The target is the FAD assembly factor SdhE from Pseudomonadota.

Target sequence: MSGSMLSSAALDERRRRILFRAWRRGMREMDLVMGQFADANLPTMSESELDEFERLMEAPDPEVLAWIVGERPTPAVHDTPLFARIAAAPREARERANRDR

Starting nanobody sequence: EVQLVESGGGLVQPGGSLRLSCAASGFRFNFFDFSWVRQAPGKGLEWVAVIFSDGSTTDYVDSVKGRFTISRDNAKKSLYLQMNSLRAEDTAVYYCARHFLFDDPEDIGGAVRGQGTLVTVSS

Backbone model:
């Protein structure tokens, strides 16, 4: 699984399928957004959060990216605390990386 | 609608100064790193400077180090380039450019750029 840093051996079957899908979006920025979030958070996500994450992965990736960067409003069904965490993660990761330079 | 609008270009004598501005709208400005890129007449795009989303981490092409300063104001959703000690070779159309969310060695200023502002340095 290109780009993943999380071993799937510690995950249950559902989370392993989600991790596989998260890294195979077919759009570089969305692979990174969804895959990196999954690497960091899947072990501790609740079942409700897993449901939300799976629904988000069914939406068209260009739309999801537009919601994340604020080019389009986020639909109410996806406007959740989990989505807010997903949307914030790329900037937080870049800021950490820049401090370590 | 995503927009980047450059301003502040003009005619200036060698040794002079200009301050370029870029107003951004239609997206979350503070999510992104930004660059100034320029295109001299008949030349390709040249990356000039970058400022990271943290607002303090910057880098410059060697030919402008010590003369140009990039800055940003996240509250005003604006990017700036202070250009001092201008030289004839700085003559170009200057663009502000939004980078991709993640590092990409091919990205010198992303696909999202403004229409540009012309800087002419001439006696």
């Amino acid at each position: 699984m290109s780009g993943s840093m999380l071993s799937s051996a510690a995950l249950d079957e559902r989370r392993r399928r989600i991790l596989f899908r998260a890294w195979r979006r077919g759009m570089r920025e969305m692979d990174l957004v969804m895959g990196q979030f999954a690497d960091a958070n899947l072990p501790t996500m609740s079942e409700s959060e897993l449901d939300e994450f799976e629904r988000l992965m069914e939406a068209p990736d260009p739309e999801v990216l537009a919601w994340i960067v604020g080019e389009r409003p986020t639909p109410a069904v996806h406007d959740t605390p989990l989505f807010a965490r997903i949307a914030a993660a790329p900037r937080e990761a870049r800021e950490r990386a820049n401090r370590d330079r | 609608e995503v927009q980047l609008v450059e301003s502040g270009g003009g005619l200036v004598q060698p040794g002079g100064s200009l301050r370029l501005s870029c107003a951004a709208s239609g997206f979350r400005f503070n999510f992104f790193d930004f660059s100034w890129v320029r295109q001299a007449p008949g030349k390709g795009l040249e990356w000039v400077a970058v400022i990271f989303s943290d607002g303090s981490t910057t880098d410059y092409v060697d030919s402008v180090k010590g003369r140009f300063t990039i800055s940003r104001d996240n509250a005003k959703k604006s990017l700036y380039l202070q250009m001092n000690s201008l030289r004839a070779e700085d003559t170009a159309v200057y663009y502000c450019a939004r980078h991709f969310l993640f590092d990409d060695p091919e990205d010198i200023g992303g696909a999202v750029r403004g229409q540009g502002t012309l800087v002419t340095v001439s006696s």

All structures and binding effects here are computed predictions, and experiments might show something different.

Binder Gly26, in CDR1, only grazes target Gly70 and Glu71. How does Gly26Ile alter recognition of the target?

Result: Recognition is predicted to worsen, so the starting design remains the running best. The variant cannot be placed reliably on the target. The loop may need a backbone shape that glycine adopts more easily than isoleucine.

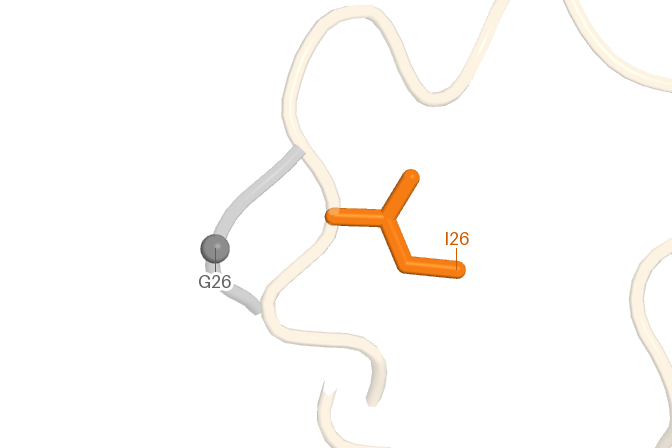
Gly26Ile is laid onto the earlier pose, with old side chains gray, new ones orange and target residues blue in all close-ups, though no target residue is near enough to draw here. Dashes in these pictures mark polar contacts in a single prediction; a bond that most other predictions lack is treated as absent in the text.

Binder Leu101, in CDR3, rests against target Val69 and hydrogen-bonds through its backbone to target Glu29 and Arg94. Does Leu101Phe compromise binding?

Result: No, it is predicted to roughly match the running best, and Leu101 stays. The ring lies against target Pro90 and Arg91, and binder Asp103 gains a salt bridge to target Arg28. These gains may simply offset the loss of leucine's contacts.

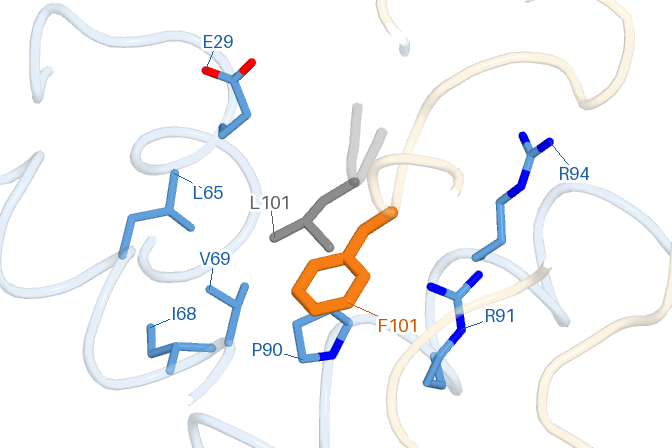
Leu101Phe is shown with target residues including Glu29, Val69, Pro90, Arg91 and Arg94.

Binder Arg28, in CDR1, hydrogen-bonds to the target backbone at Trp67, Ile68 and Val69, while binder Ser53, in CDR2, only brushes target Arg91, Arg94 and Glu95. Is Arg28Lys/Ser53Thr worth making?

Result: Probably, yes. A gain in binding is predicted, and both changes carry forward. Lys28 keeps the bonds to target Ile68 and Val69, Thr53 bonds to target Asn98, and binder Phe31 gains contact with target Val69 and Arg91. Neither change can be credited alone.

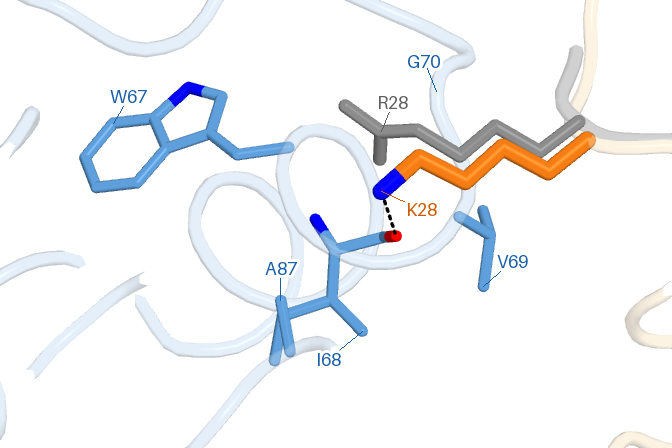
Arg28Lys is shown with target Trp67, Ile68, Val69, Gly70 and Ala87.

Binder Thr53 now hydrogen-bonds to target Asn98. How does Thr53Asn affect recognition?

Result: Predicted recognition improves, making this the running best. Asn53 bonds to target Glu95, while binder Asp54 takes over target Asn98 and binder Phe52 settles against target Arg94. The longer polar side chain may let CDR2 engage more of this helix.

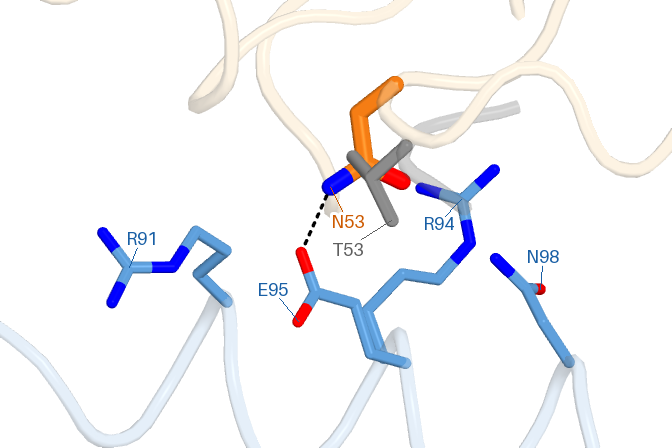
Thr53Asn is shown with target Arg91, Arg94, Glu95 and Asn98.

Binder Phe32, in CDR1, touches target Val69, and binder Phe100, in CDR3, covers target Glu29, Val33, Leu65 and Val69. Does Phe32Ile/Phe100Met compromise binding?

Result: Yes, predicted binding falls sharply, and both phenylalanines stay. No dependable pose emerges. This largely hydrophobic patch may need broad, flat rings, though the effects of the two changes cannot be separated.

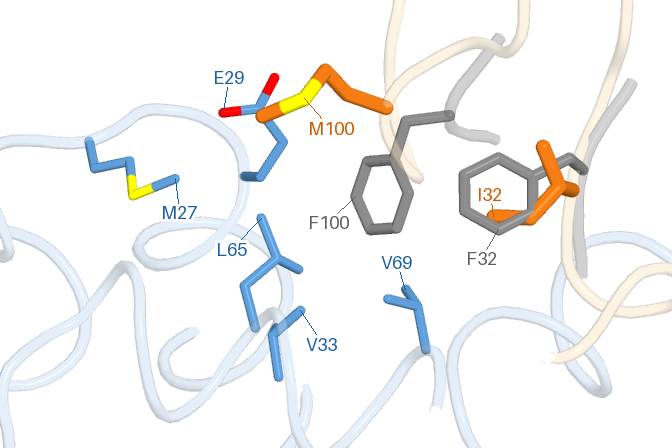
Phe32Ile/Phe100Met is shown with target Met27, Glu29, Val33, Leu65 and Val69.

Binder Asp54, in CDR2, lies against target Glu95 and hydrogen-bonds to target Asn98. Is Asp54Tyr worthwhile?

Result: Probably not; binding is predicted to fall, and Asp54 stays. Tyrosine bonds to target Arg99 instead, while binder Ser56 loses its bond to target Asn98 and binder Phe52 leaves target Arg94. The bulky ring seems to gain a partner at its neighbours' expense.

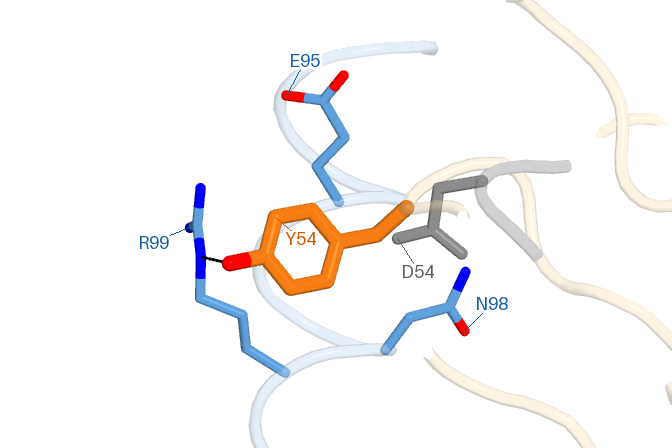
Asp54Tyr is shown with target Glu95, Asn98 and Arg99.

Binder Phe31, in CDR1, nestles among target Ile68, Val69, Pro90 and Arg91. How does Phe31Gln alter recognition?

Result: Recognition is predicted to become far worse, so Phe31 is kept. The variant's placement is uncertain. A polar amide probably cannot replace a ring that spans nonpolar surfaces on two target helices.

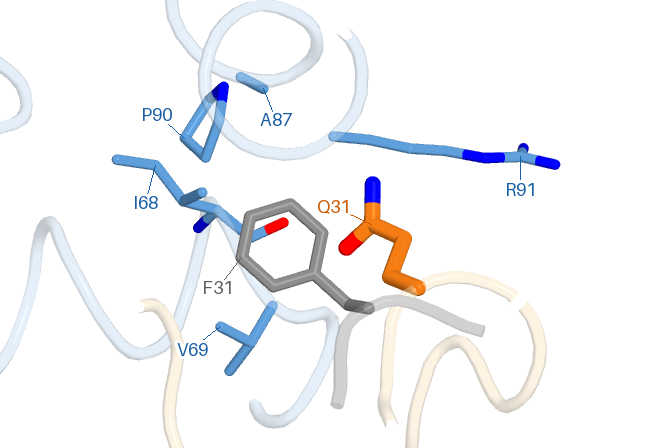
Phe31Gln is shown with target Ile68, Val69, Ala87, Pro90 and Arg91.

Binder Phe32 sits against target Val69. Does Phe32Tyr compromise binding relative to the running best?

Result: Yes, a large loss is predicted, and the change is dropped. There is no reliable pose to inspect. Tyrosine adds only a hydroxyl, which suggests that the site lacks either room or a polar partner for it.

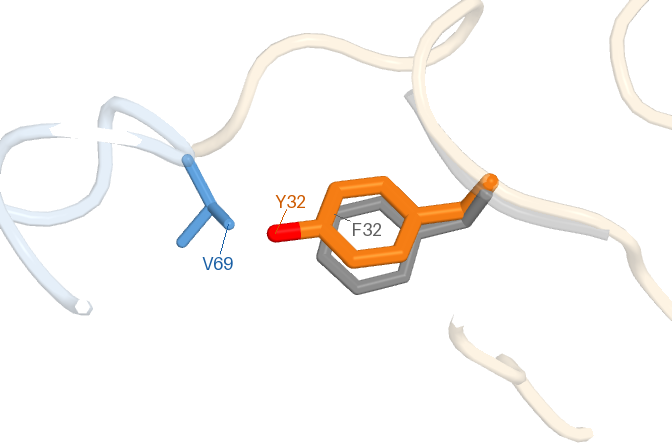
Phe32Tyr is laid onto the earlier pose beside target Val69.

In CDR2, binder Phe52 leans on target Arg94 and binder Asn53 hydrogen-bonds to target Glu95. Is Phe52Asp/Asn53Thr worth making?

Result: Probably not; weaker binding is expected, and the running best stands. Both new residues barely reach target Arg94, and Asp52 forms no salt bridge with it despite the opposite charge. The lost ring contact, the lost hydrogen bond or both could be responsible.

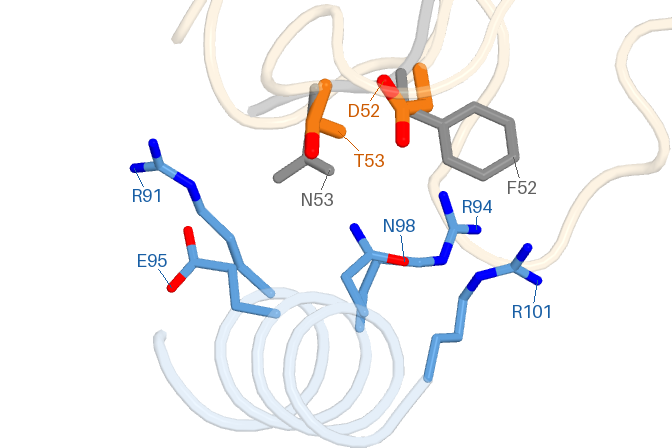
Phe52Asp/Asn53Thr is shown with target Arg91, Arg94, Glu95, Asn98 and Arg101.

Binder Phe100 contacts target Glu29, Val33, Leu65 and Val69. What does Phe100Gln do to recognition?

Result: Modelled recognition worsens, and Phe100 stays. Glutamine only skims target Glu29 and gives up the three hydrophobic contacts, probably because its amide is a poor match for valine and leucine.

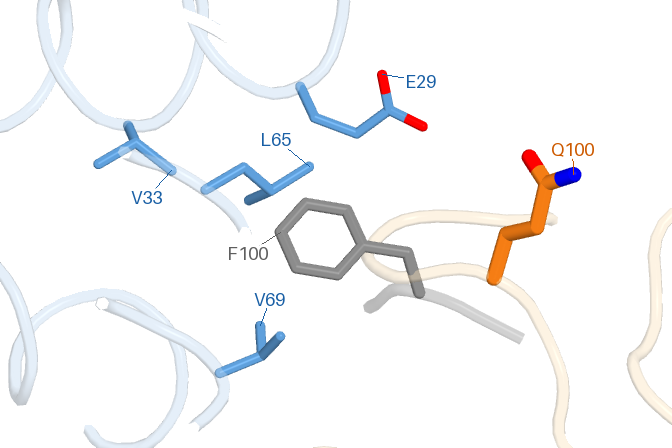
Phe100Gln is shown with target Glu29, Val33, Leu65 and Val69.

Binder Asp54 touches target Glu95 and bonds to target Asn98. Does Asp54Thr compromise binding?

Result: Yes, predicted binding weakens, so the change is set aside. Threonine still touches target Glu95 but loses the hydrogen bond, and binder Phe31 and Phe52 lose contacts, as they do with tyrosine at this position. Aspartate may help hold the surrounding interface in place.

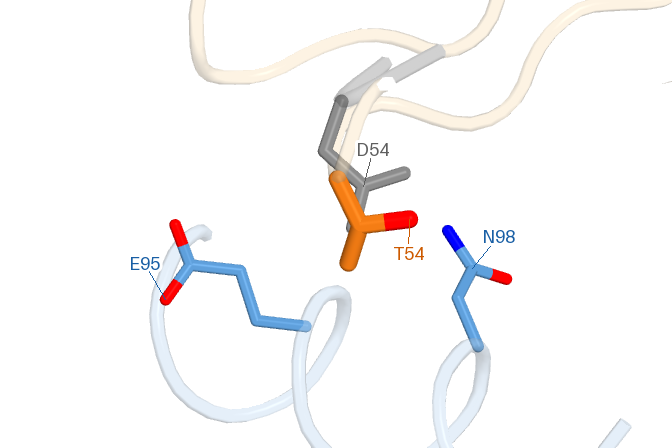
Asp54Thr is shown with target Glu95 and Asn98.

Binder Phe27, in CDR1, makes only glancing contact with target Val69, Gly70 and Glu71. Is Phe27Met worth it?

Result: Probably not; binding is predicted to fall steeply, and Phe27 stays. No trustworthy pose is found, and such light contacts do not explain the loss. The ring may support CDR1 from within the nanobody.

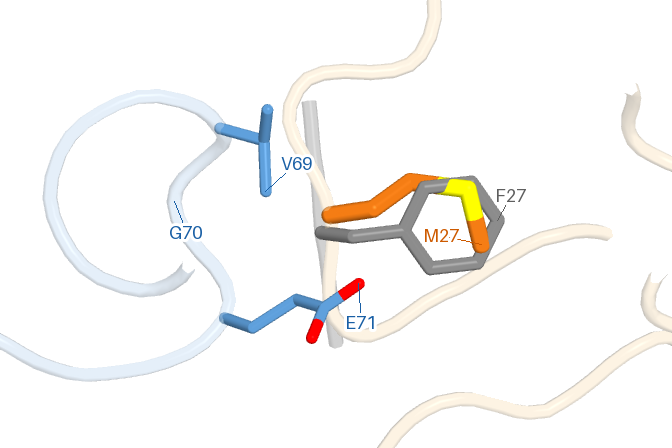
Phe27Met is shown with target Val69, Gly70 and Glu71.

In the running best, binder Leu101 touches target Arg91 and Arg94, and its backbone hydrogen-bonds to the latter. How does Leu101Pro alter recognition?

Result: Recognition is predicted to improve, and this variant becomes the running best. Pro101 meets target Pro90, binder Phe100 reaches target Leu32, and binder Asn53 and Phe102 engage target Arg94. Phenylalanine here also reaches target Pro90 without a gain, so proline's benefit may come from restraining CDR3.

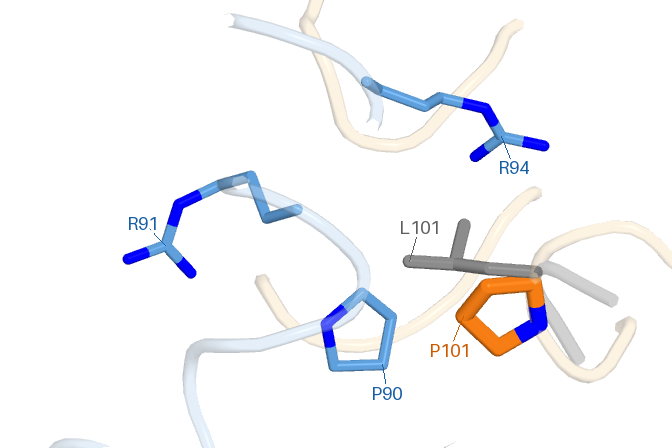
Leu101Pro is shown with target Pro90, Arg91 and Arg94.

Binder Asn30, in CDR1, scarcely contacts target Arg91. Does Asn30Tyr compromise binding?

Result: No, predicted binding is about the same, and Asn30 is retained. Tyrosine also just grazes target Arg91, suggesting that this position lies at the rim, where a larger side chain adds little.

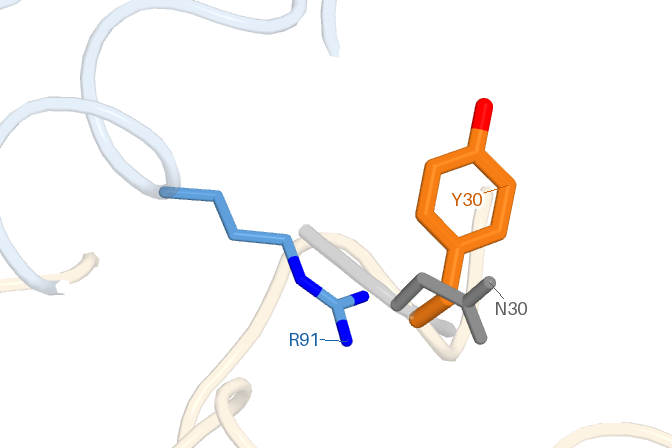
Asn30Tyr is shown with target Arg91.

Binder Arg98, in CDR3, forms a salt bridge with target Glu71. Is Arg98Lys worthwhile?

Result: Probably not; a large fall in binding is predicted, and the arginine stays. Lysine keeps the salt bridge, and binder Phe100 slips off target Leu32, which hardly explains so large a drop. Arginine's flat guanidinium group may provide geometry or loop support that charge alone cannot.

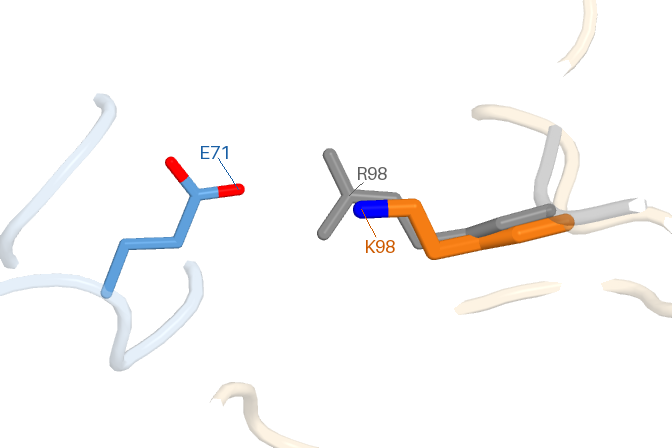
Arg98Lys is shown with target Glu71.

Binder Asn53 now touches target Arg91 and bonds to target Arg94, while binder His99, in CDR3, has no consistent target contact. How does Asn53Thr/His99Val alter recognition?

Result: Predicted recognition is essentially unchanged, and neither change is adopted. Thr53 still touches target Arg91 and bonds to target Glu95, while Val99 makes no steady contact. Binder Asp54 loses its bond to target Asn98, but binder Phe52 and Thr57 move against that residue, perhaps compensating.

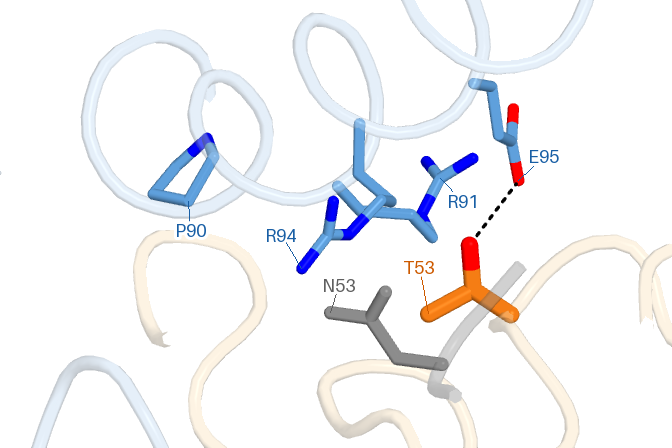
Asn53Thr is shown with target Pro90, Arg91, Arg94 and Glu95.

Binder Asp33, in CDR1, forms a salt bridge with target Arg94. Does Asp33Asn compromise binding?

Result: Yes, computed binding is far weaker, so Asp33 stays. Asn33 merely brushes target Glu92, the pose shifts, and CDR2 loses contacts with target Arg94 and Asn98. Since asparagine is nearly the same size, the negative charge probably anchors this side of the interface.

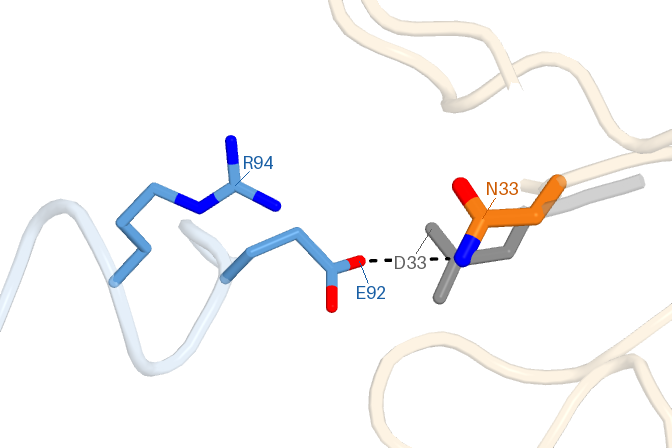
Asp33Asn is shown with target Glu92 and Arg94.

The best design overall carries Arg28Lys/Ser53Asn/Leu101Pro and is predicted to bind far better than the start, with a confidently modelled interface.

Final sequence: EVQLVESGGGLVQPGGSLRLSCAASGFKFNFFDFSWVRQAPGKGLEWVAVIFNDGSTTDYVDSVKGRFTISRDNAKKSLYLQMNSLRAEDTAVYYCARHFPFDDPEDIGGAVRGQGTLVTVSS

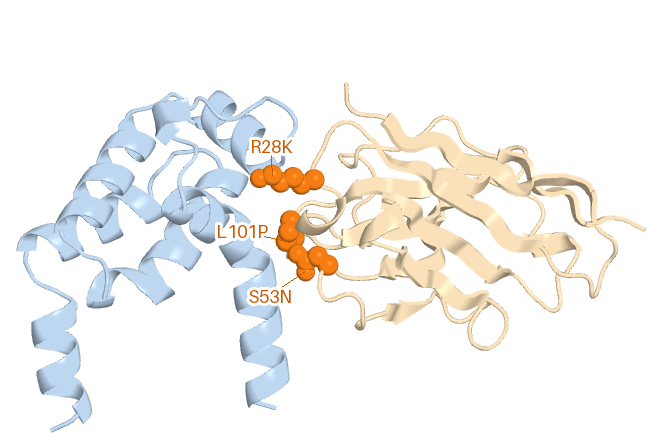
The final complex is shown with the target pale blue, the binder pale orange and the side chains that differ from the start as orange spheres.

Against SdhE, the predictions favor a hydrophobic centre flanked by two salt bridges. Binder Phe31, Phe32, Phe100 and Phe102 cover the surface formed by target Leu32, Val33, Leu65, Ile68, Val69 and Pro90. Binder Asp33 pairs with target Arg94, and binder Arg98 with target Glu71. Around these, the favored binder has proline at 101, lysine at 28 bonding to the target backbone, and Phe52, a small polar residue at 53 and Asp54 along the helix bearing target Arg94 and Asn98.

The predictions argue against glutamine at binder positions 31 and 100, tyrosine or threonine at 54, and even the conservative-looking Phe32Tyr, Asp33Asn and Arg98Lys. They also favor keeping binder Gly26 and Phe27, which hardly touch the target but may shape the loop that does.